# Side-chain changes in a nanobody against a Nitrospira DUF2513 protein

A phenylalanine projects from a helix of the target, a DUF2513 domain-containing protein from Nitrospira, with an aspartate about one turn away on either side. The starting nanobody covers this helix and the strands beside it. Every structure and outcome here is computed, so each verdict reflects a modelled interface and none comes from an experiment.

Target sequence: MTMSIAIDRAHIQRVLTALRERGTRCPLESIEGLCSDLTTDQIFLAVDYLTRKGQVCLTLDTDRNYWVQA

Starting nanobody: QVQLVESGGALVQPGGSLRLSCAASGFTDNDYIVRWYRQAPGKEREWVAAIFLPKDKTTYEDSVKGRFTISRDDARNTVYLQMNSLKPEDTAVYYCAAMRVPLPSEVEEGPYYEHWGQGTQVTVSS

In silico complex, binder last:
């Protein structure tokens, strides 16, 4: 079931661009340093949206750390 | 197959409090992002809050921050949304959703499956 969800597309694109420029996976929390103009909440929403759309790969390692790669 | 059931929706007065529950059958490990969404009549569904398991990192939409708290029970099969200082603008059907986050070795199996509950009605009115 696919649902329409209101989101800020500029925040989505900002996060996606930063991850693409990195080119390698990074810890989820390090995105705050890449997108210092966004709040943690805005970043996590963007990553969640991008993961659901298949535009980024989100994984959880055995040490309980989240990783993101575009 | 994970199945989510929301409960706890009710009619409350402005300024009141309410706790919603999201119970999961088959939800036994800590590799999910669990989220609450809400949808008021005639509006798009909006994201409200999320908890990133297993370290329980929480995040909130600006209009609920400071009033709502997402948490989970010790058994790790129920996620709660505690709603305080409720306003008429919080009136909506509230949905929980869960998305499994894979290990790196599992990525190629198509790991991003999202499970949704059926919703619970919250009405804030005098």
């Amino acid at each position: 079931m696919t649902m329409s969800i209101a989101i800020d597309r500029a925040h989505i694109q900002r996060v996606l661009t930063a991850l693409r420029e990195r080119g390698t996976r990074c810890p989820l929390e390090s995105i705050e340093g890449l997108c210092s103009d966004l709040t943690t909440d805005q970043i996590f929403l963007a990553v969640d949206y991008l993961t659901r759309k298949g535009q980024v790969c989100l994984t959880l390692d055995t040490d309980r750390n989240y990783w993101v790669q575009a | 197959q994970v199945q989510l059931v929301e409960s706890g929706g009710a009619l409350v007065q402005p300024g009141g409090s309410l706790r919603l529950s999201c119970a999961a059958s088959g939800f036994t490990d800590n590799d999910y992002i669990v989220r609450w969404y809400r949808q008021a009549p005639g509006k798009e569904r909006e994201w409200v809050a999320a908890i990133f398991l297993p370290k329980d990192k929480t995040t909130y939409e600006d209009s609920v921050k400071g009033r709502f708290t997402i948490s989970r029970d010790d058994a790790r099969n129920t996620v709660y949304l505690q709603m305080n200082s409720l306003k008429p603008e919080d009136t909506a059907v509230y949905y929980c959703a869960a998305m499994r986050v894979p290990l790196p070795s599992e990525v190629e199996e198509g790991p991003y499956y999202e499970h949704w509950g059926q919703g619970t009605q919250v009405t804030v009115s005098s």

Residues are numbered sequentially along each chain, not by an antibody scheme. All changes are in the binder.

1. In CDR2, the binder's Lys55 rests against target Arg64 and hydrogen-bonds to Asn65. What does K55Y do? The variant is predicted to bind more weakly, so the starting design remains the running best. No reliable pose emerges, but a rigid ring may be unable to make the contacts that flexible lysine does.

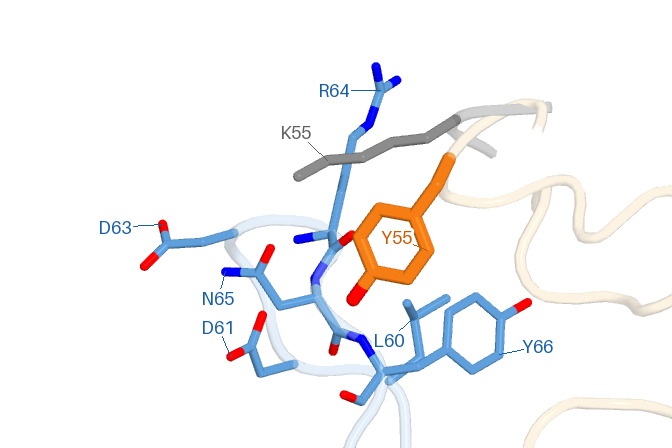
K55Y overlaid on the earlier pose near target Arg64, Asn65 and Tyr66, with the old side chain gray, the new one orange and target residues blue. Only one of the repeated predictions is pictured each time, with dashes for its possible hydrogen bonds; the text follows the consensus of the predictions, so the two can differ.

2. The binder's Thr59, also in CDR2, hydrogen-bonds to target Asp41 and touches Phe44. How does T59L fare? It brings a large predicted gain and becomes the running best. Leucine gives up the hydrogen bond and lies against target Asp41, Phe44 and Leu45, while binder Lys57 gains a salt bridge to Asp41. This largely nonpolar patch of helix probably prefers a hydrocarbon to a hydroxyl.

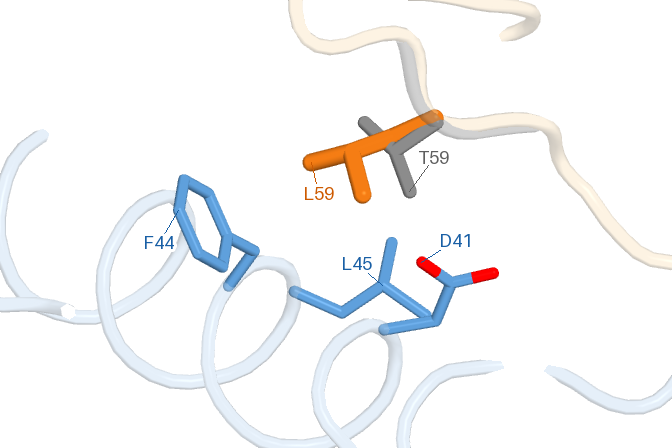
T59L beside target Asp41, Phe44 and Leu45.

3. Binder Leu59 now sits on the helix. In CDR3, Leu103 touches target Asp61, Pro104 touches target Arg25, Thr59 and Asp61, and Tyr112 meets target Thr51 and Leu58. What follows from L59T/L103G/P104N/Y112Q? The predicted loss is large. Asn104 makes new hydrogen bonds, but Gly103 only grazes the target and Gln112 has no lasting contact. Reversing the previous gain probably contributes, and thinner CDR3 packing may add to the cost.

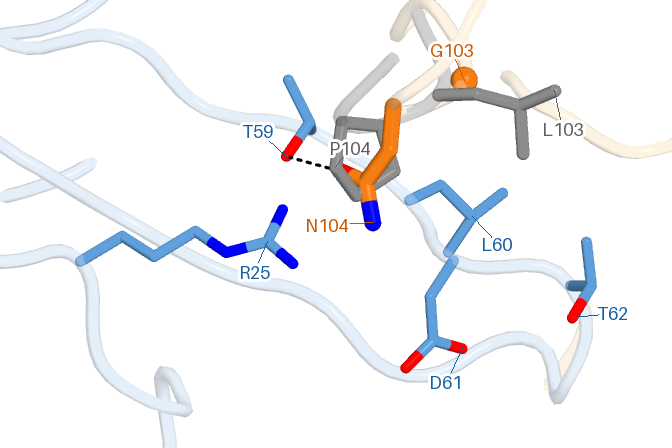
P104N and L103G near target Arg25, Thr59, Leu60 and Asp61.

4. Binder Asn30, in CDR1, brushes target Leu60 and Arg64, which binder Pro54 contacts more fully. Binder Phe52 meets target Phe44, Asp48 and Tyr66, and Lys57 pairs with target Asp41. What happens with N30W/F52N/P54E/K57L? The set is predicted to be very damaging, and the binder cannot be placed with confidence. Removing an aromatic ring from the middle of the interface is a plausible cause, though no change is isolated.

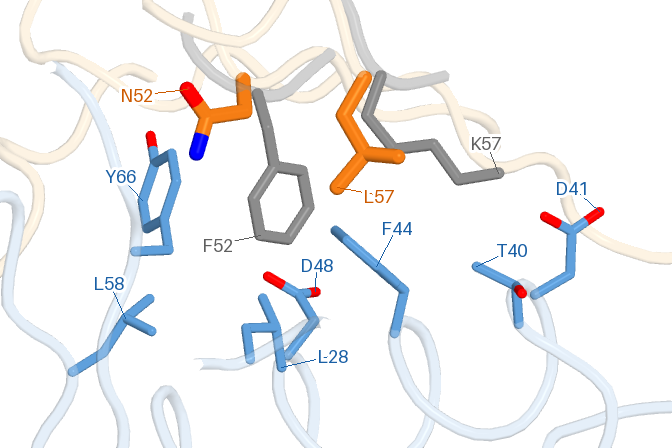
K57L and F52N overlaid on the earlier pose near target Asp41, Phe44, Asp48 and Tyr66.

5. Binder Leu59 touches target Asp41, Phe44 and Leu45. What does shortening it with L59V do? The change is predicted to be tolerated, with no clear difference, and leucine stays. Valine keeps target Asp41 and Phe44 but misses Leu45, and the salt bridge from binder Lys57 lapses. Because valine is nearly threonine's shape, the gain in variant 2 seems to come more from nonpolar character than from reach.

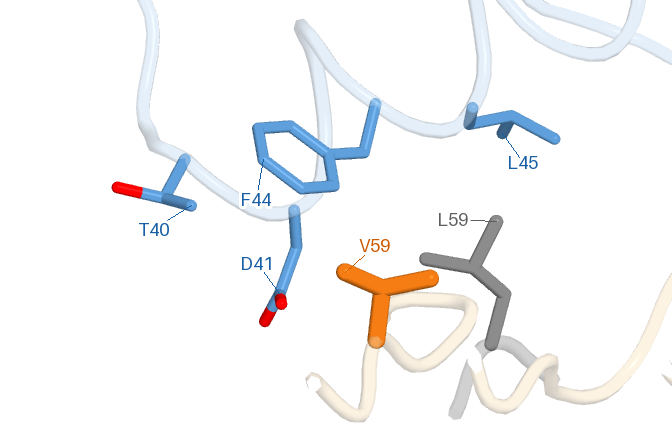
L59V beside target Asp41, Phe44 and Leu45.

6. Arg35, in the binder's CDR1, forms a salt bridge with target Asp48 but also lies against the like-charged target Arg52. How does R35L shift the balance? The variant is predicted to bind far more weakly. It yields no dependable pose, but the salt bridge seems to be worth more than any relief from repulsion.

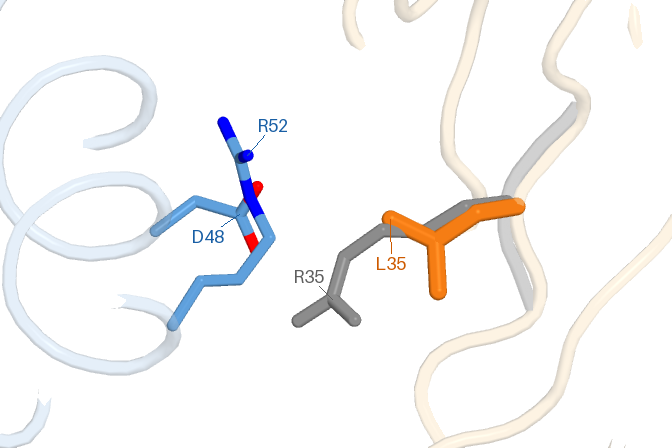
R35L overlaid on the earlier pose beside target Asp48 and Arg52.

7. In the binder, Asn30 skims the target, Ile33 touches target Tyr66, Arg35 pairs with target Asp48, and Pro102 shares a backbone hydrogen bond with target Leu60. What comes of N30D/I33T/R35A/P102Q? A large loss is predicted, with no trustworthy pose. Given variant 6, losing Arg35 could be enough, so little can be inferred about the other three changes.

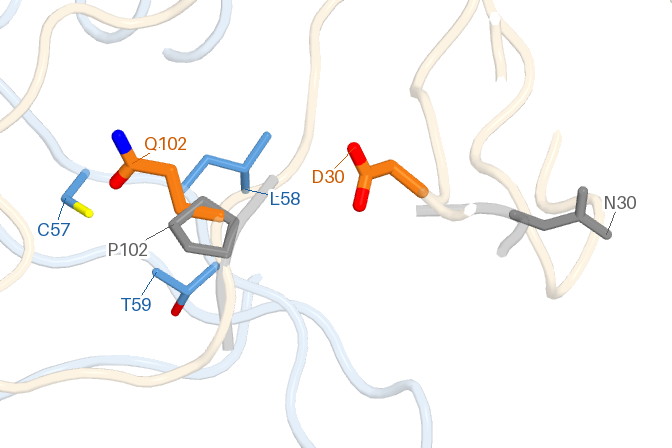
P102Q and N30D, with target Cys57, Leu58 and Thr59.

8. Binder Pro54 rests on target Leu60 and Arg64, while binder Leu59, Leu103 and Tyr112 hold the contacts described in variant 3. How does P54V/L59T/L103G/Y112Q compare with the running best? It is predicted to bind more weakly. Val54 adds packing and a backbone hydrogen bond with target Tyr66, but binder Thr59 loses target Leu45, Gly103 hardly reaches the surface, and Gln112 lets go of target Leu58. The loss is milder than in variant 3, which could reflect either adding Val54 or keeping Pro104.

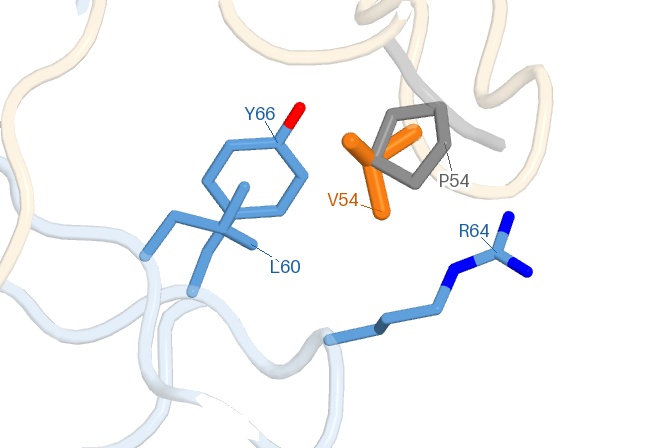
P54V beside target Leu60, Arg64 and Tyr66.

9. Phe52, in the binder's CDR2, contacts target Phe44, Asp48 and Tyr66. What is the effect of F52W? The variant is predicted to bind far more tightly and becomes the running best. Tryptophan keeps those partners, adds target Leu28, Val47 and Leu58, and hydrogen-bonds to Asp48. The larger ring probably fills the nonpolar space between helix and strands more completely, while its NH offers the aspartate a donor that phenylalanine lacks.

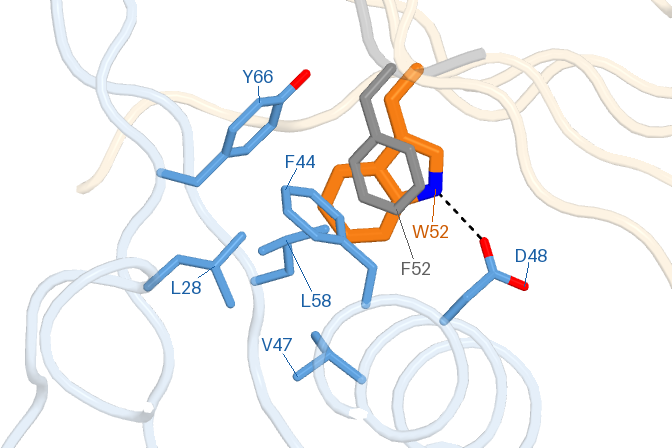
F52W among target Leu28, Phe44, Val47, Asp48, Leu58 and Tyr66.

10. Binder Asp31, in CDR1, grazes target Leu60, and Pro54 now touches only target Arg64. In CDR3, Ser105 and Glu108 have no stable partners. What does D31N/P54V/S105D/E108L do? The set is predicted to be advantageous, and all four changes carry forward. Asn31 settles against target Leu60, and Val54 contacts target Leu60, Arg64 and Tyr66, with a backbone hydrogen bond to Arg64. Binder Asp105 and Leu108 still lack steady contacts, so the first two changes are the likelier contributors, although neither is tested alone.

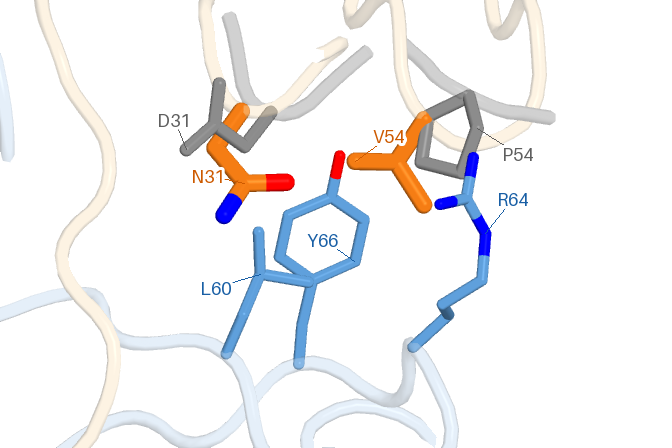
P54V and D31N near target Leu60, Arg64 and Tyr66.

11. Binder Lys57 pairs with target Asp41, and Leu59 covers target Phe44, Leu45 and Asp48. The CDR3 residues Pro102 and Pro104 lie along target Thr59 to Asp61. Where does K57R/L59T/P102Y/P104Y lead? It gives a large predicted loss. Both tyrosines make backbone hydrogen bonds to target Leu60, but binder Arg57 forms no salt bridge and Trp52 loses its hold on target Asp48. The return of a polar threonine is one likely cause, though the four effects cannot be separated.

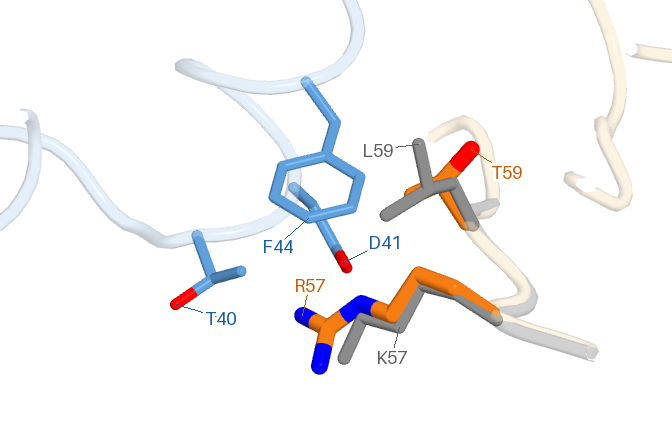
L59T and K57R beside target Thr40, Asp41 and Phe44.

12. Binder Arg35 still bridges to target Asp48 and leans on Arg52. How does an aromatic ring fare there, in R35F? The change is predicted to be severely damaging. Phenylalanine lies against target Arg52 but offers Asp48 nothing. As with leucine, the likely cost is a carboxylate left at the interface without its countercharge.

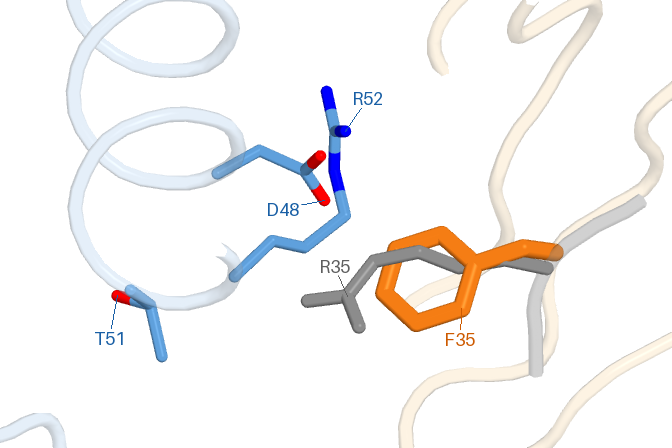
R35F near target Asp48, Thr51 and Arg52.

13. Binder Val54 sits among target Leu60, Arg64 and Tyr66. What does the hydroxyl introduced by V54T do? Predicted binding is about the same, and valine stays. Threonine still touches target Leu60 and Arg64, and it hydrogen-bonds to Tyr66. This partly polar spot seems to accept either small branched side chain.

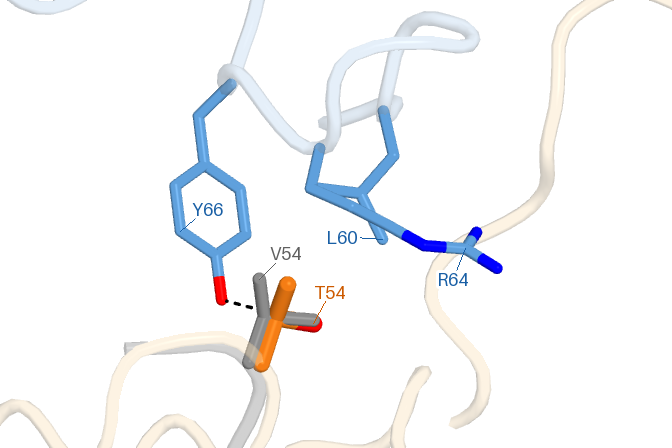
V54T beside target Leu60, Arg64 and Tyr66.

14. In the running best, Pro104 of CDR3 touches only target Asp61. What results from P104L? It is predicted to be tolerated without a clear gain, so proline stays. Leucine contacts target Arg25, Thr59, Asp61 and Trp67, and its backbone hydrogen-bonds to that of target Leu60. These added contacts do not explain the unchanged outcome.

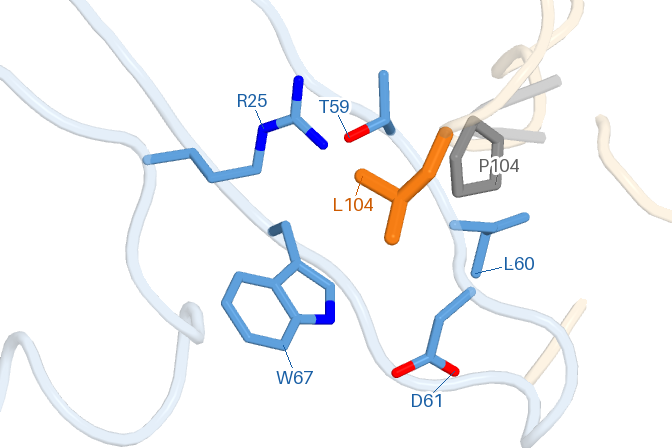
P104L among target Arg25, Thr59, Leu60, Asp61 and Trp67.

15. Binder Ile33 and Tyr112 now only skim the target, whereas Leu59 covers the helix and Val101, in CDR3, contacts target Leu58, Thr59, Leu60 and Tyr66. How does I33Q/L59F/V101N/Y112R fare? It is predicted to bind much more weakly. The binder shifts, Asn101 keeps only glancing contacts, Phe59 misses target Leu45 and Asp48, and Trp52 loses its hydrogen bond. A polar residue on the nonpolar strand patch or an oversized ring on the helix could each be responsible.

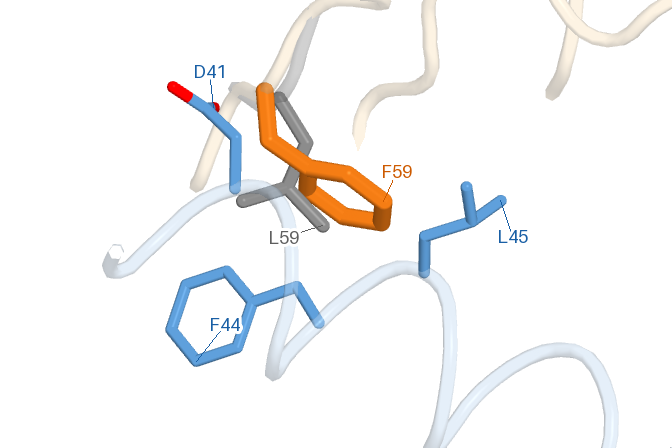
L59F beside target Asp41, Phe44 and Leu45.

16. What happens when R35S puts a small polar residue in place of the binder arginine that meets target Asp48 and Arg52? The result is a predicted loss, though a smaller one than with leucine or phenylalanine. The salt bridge disappears, while binder Ser35 and framework Tyr37 both hydrogen-bond to target Arg52. Those bonds may partly compensate.

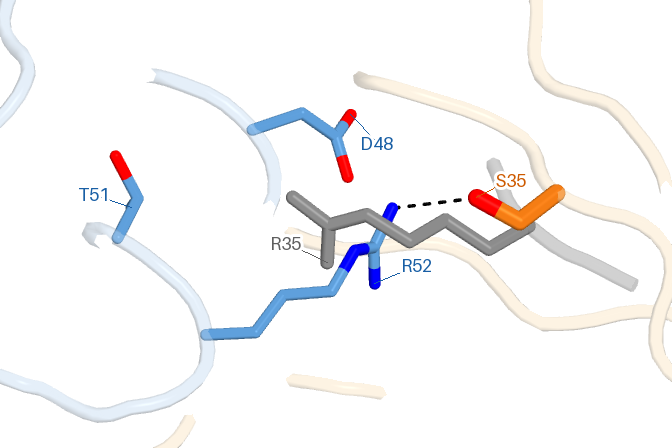
R35S near target Asp48, Thr51 and Arg52.

17. Binder Lys57 forms a salt bridge with target Asp41 and lies against Phe44. What does K57I do? A large loss is predicted. The binder moves, Ile57 touches target Tyr66 instead, and Trp52 parts from target Phe44. Since the salt bridge lapses harmlessly in variant 5, lysine's long, unbranched fit against Phe44 may matter as much as its charge.

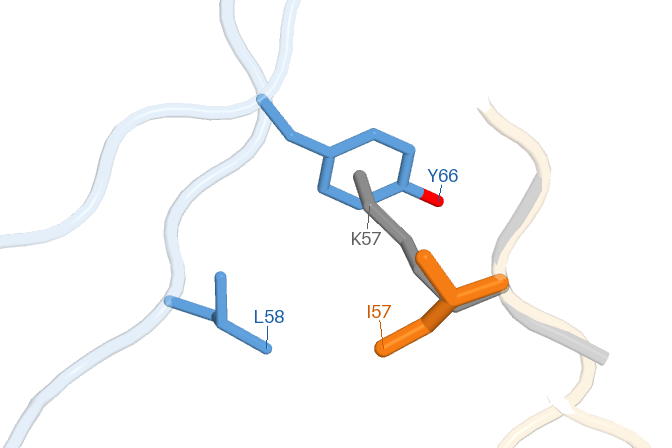
K57I near target Leu58 and Tyr66.

The best design overall is variant 10, which carries D31N/F52W/P54V/T59L/S105D/E108L and is predicted to bind far more tightly than the starting nanobody.

Final sequence: QVQLVESGGALVQPGGSLRLSCAASGFTDNNYIVRWYRQAPGKEREWVAAIWLVKDKTLYEDSVKGRFTISRDDARNTVYLQMNSLKPEDTAVYYCAAMRVPLPDEVLEGPYYEHWGQGTQVTVSS

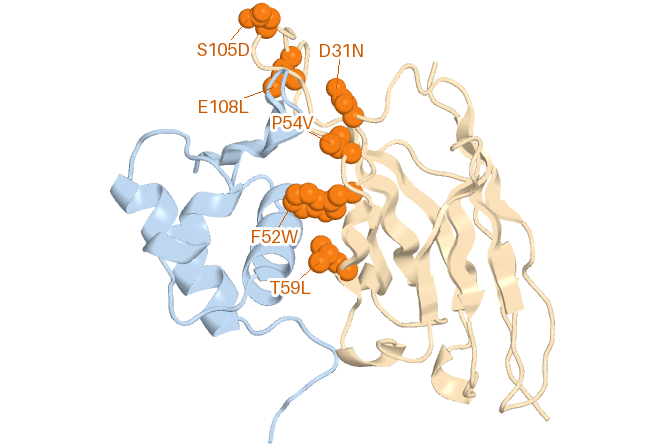
The whole final complex, with the target pale blue, the binder pale orange and the side chains that differ from the start as orange spheres.

The predictions favor a binder whose CDR2 surrounds target Phe44. Binder position 52 does best with tryptophan, which spans helix and strands and hydrogen-bonds to target Asp48. Binder position 59 favors an aliphatic side chain, either leucine or valine. Three basic binder residues are worth keeping: Arg35 opposite target Asp48, Lys57 beside target Asp41 and Phe44, and Lys55 at target Asn65.

Along the target's strands, the favored design places binder Val101 on the nonpolar patch and bonds the backbone of Pro102 to target Leu60, although neither position is tested alone. Binder position 54 accepts valine or threonine, and position 104 accepts proline or leucine. The predictions argue against replacing binder Arg35, especially with a nonpolar residue, and against tyrosine at 55, isoleucine at 57 or threonine at 59.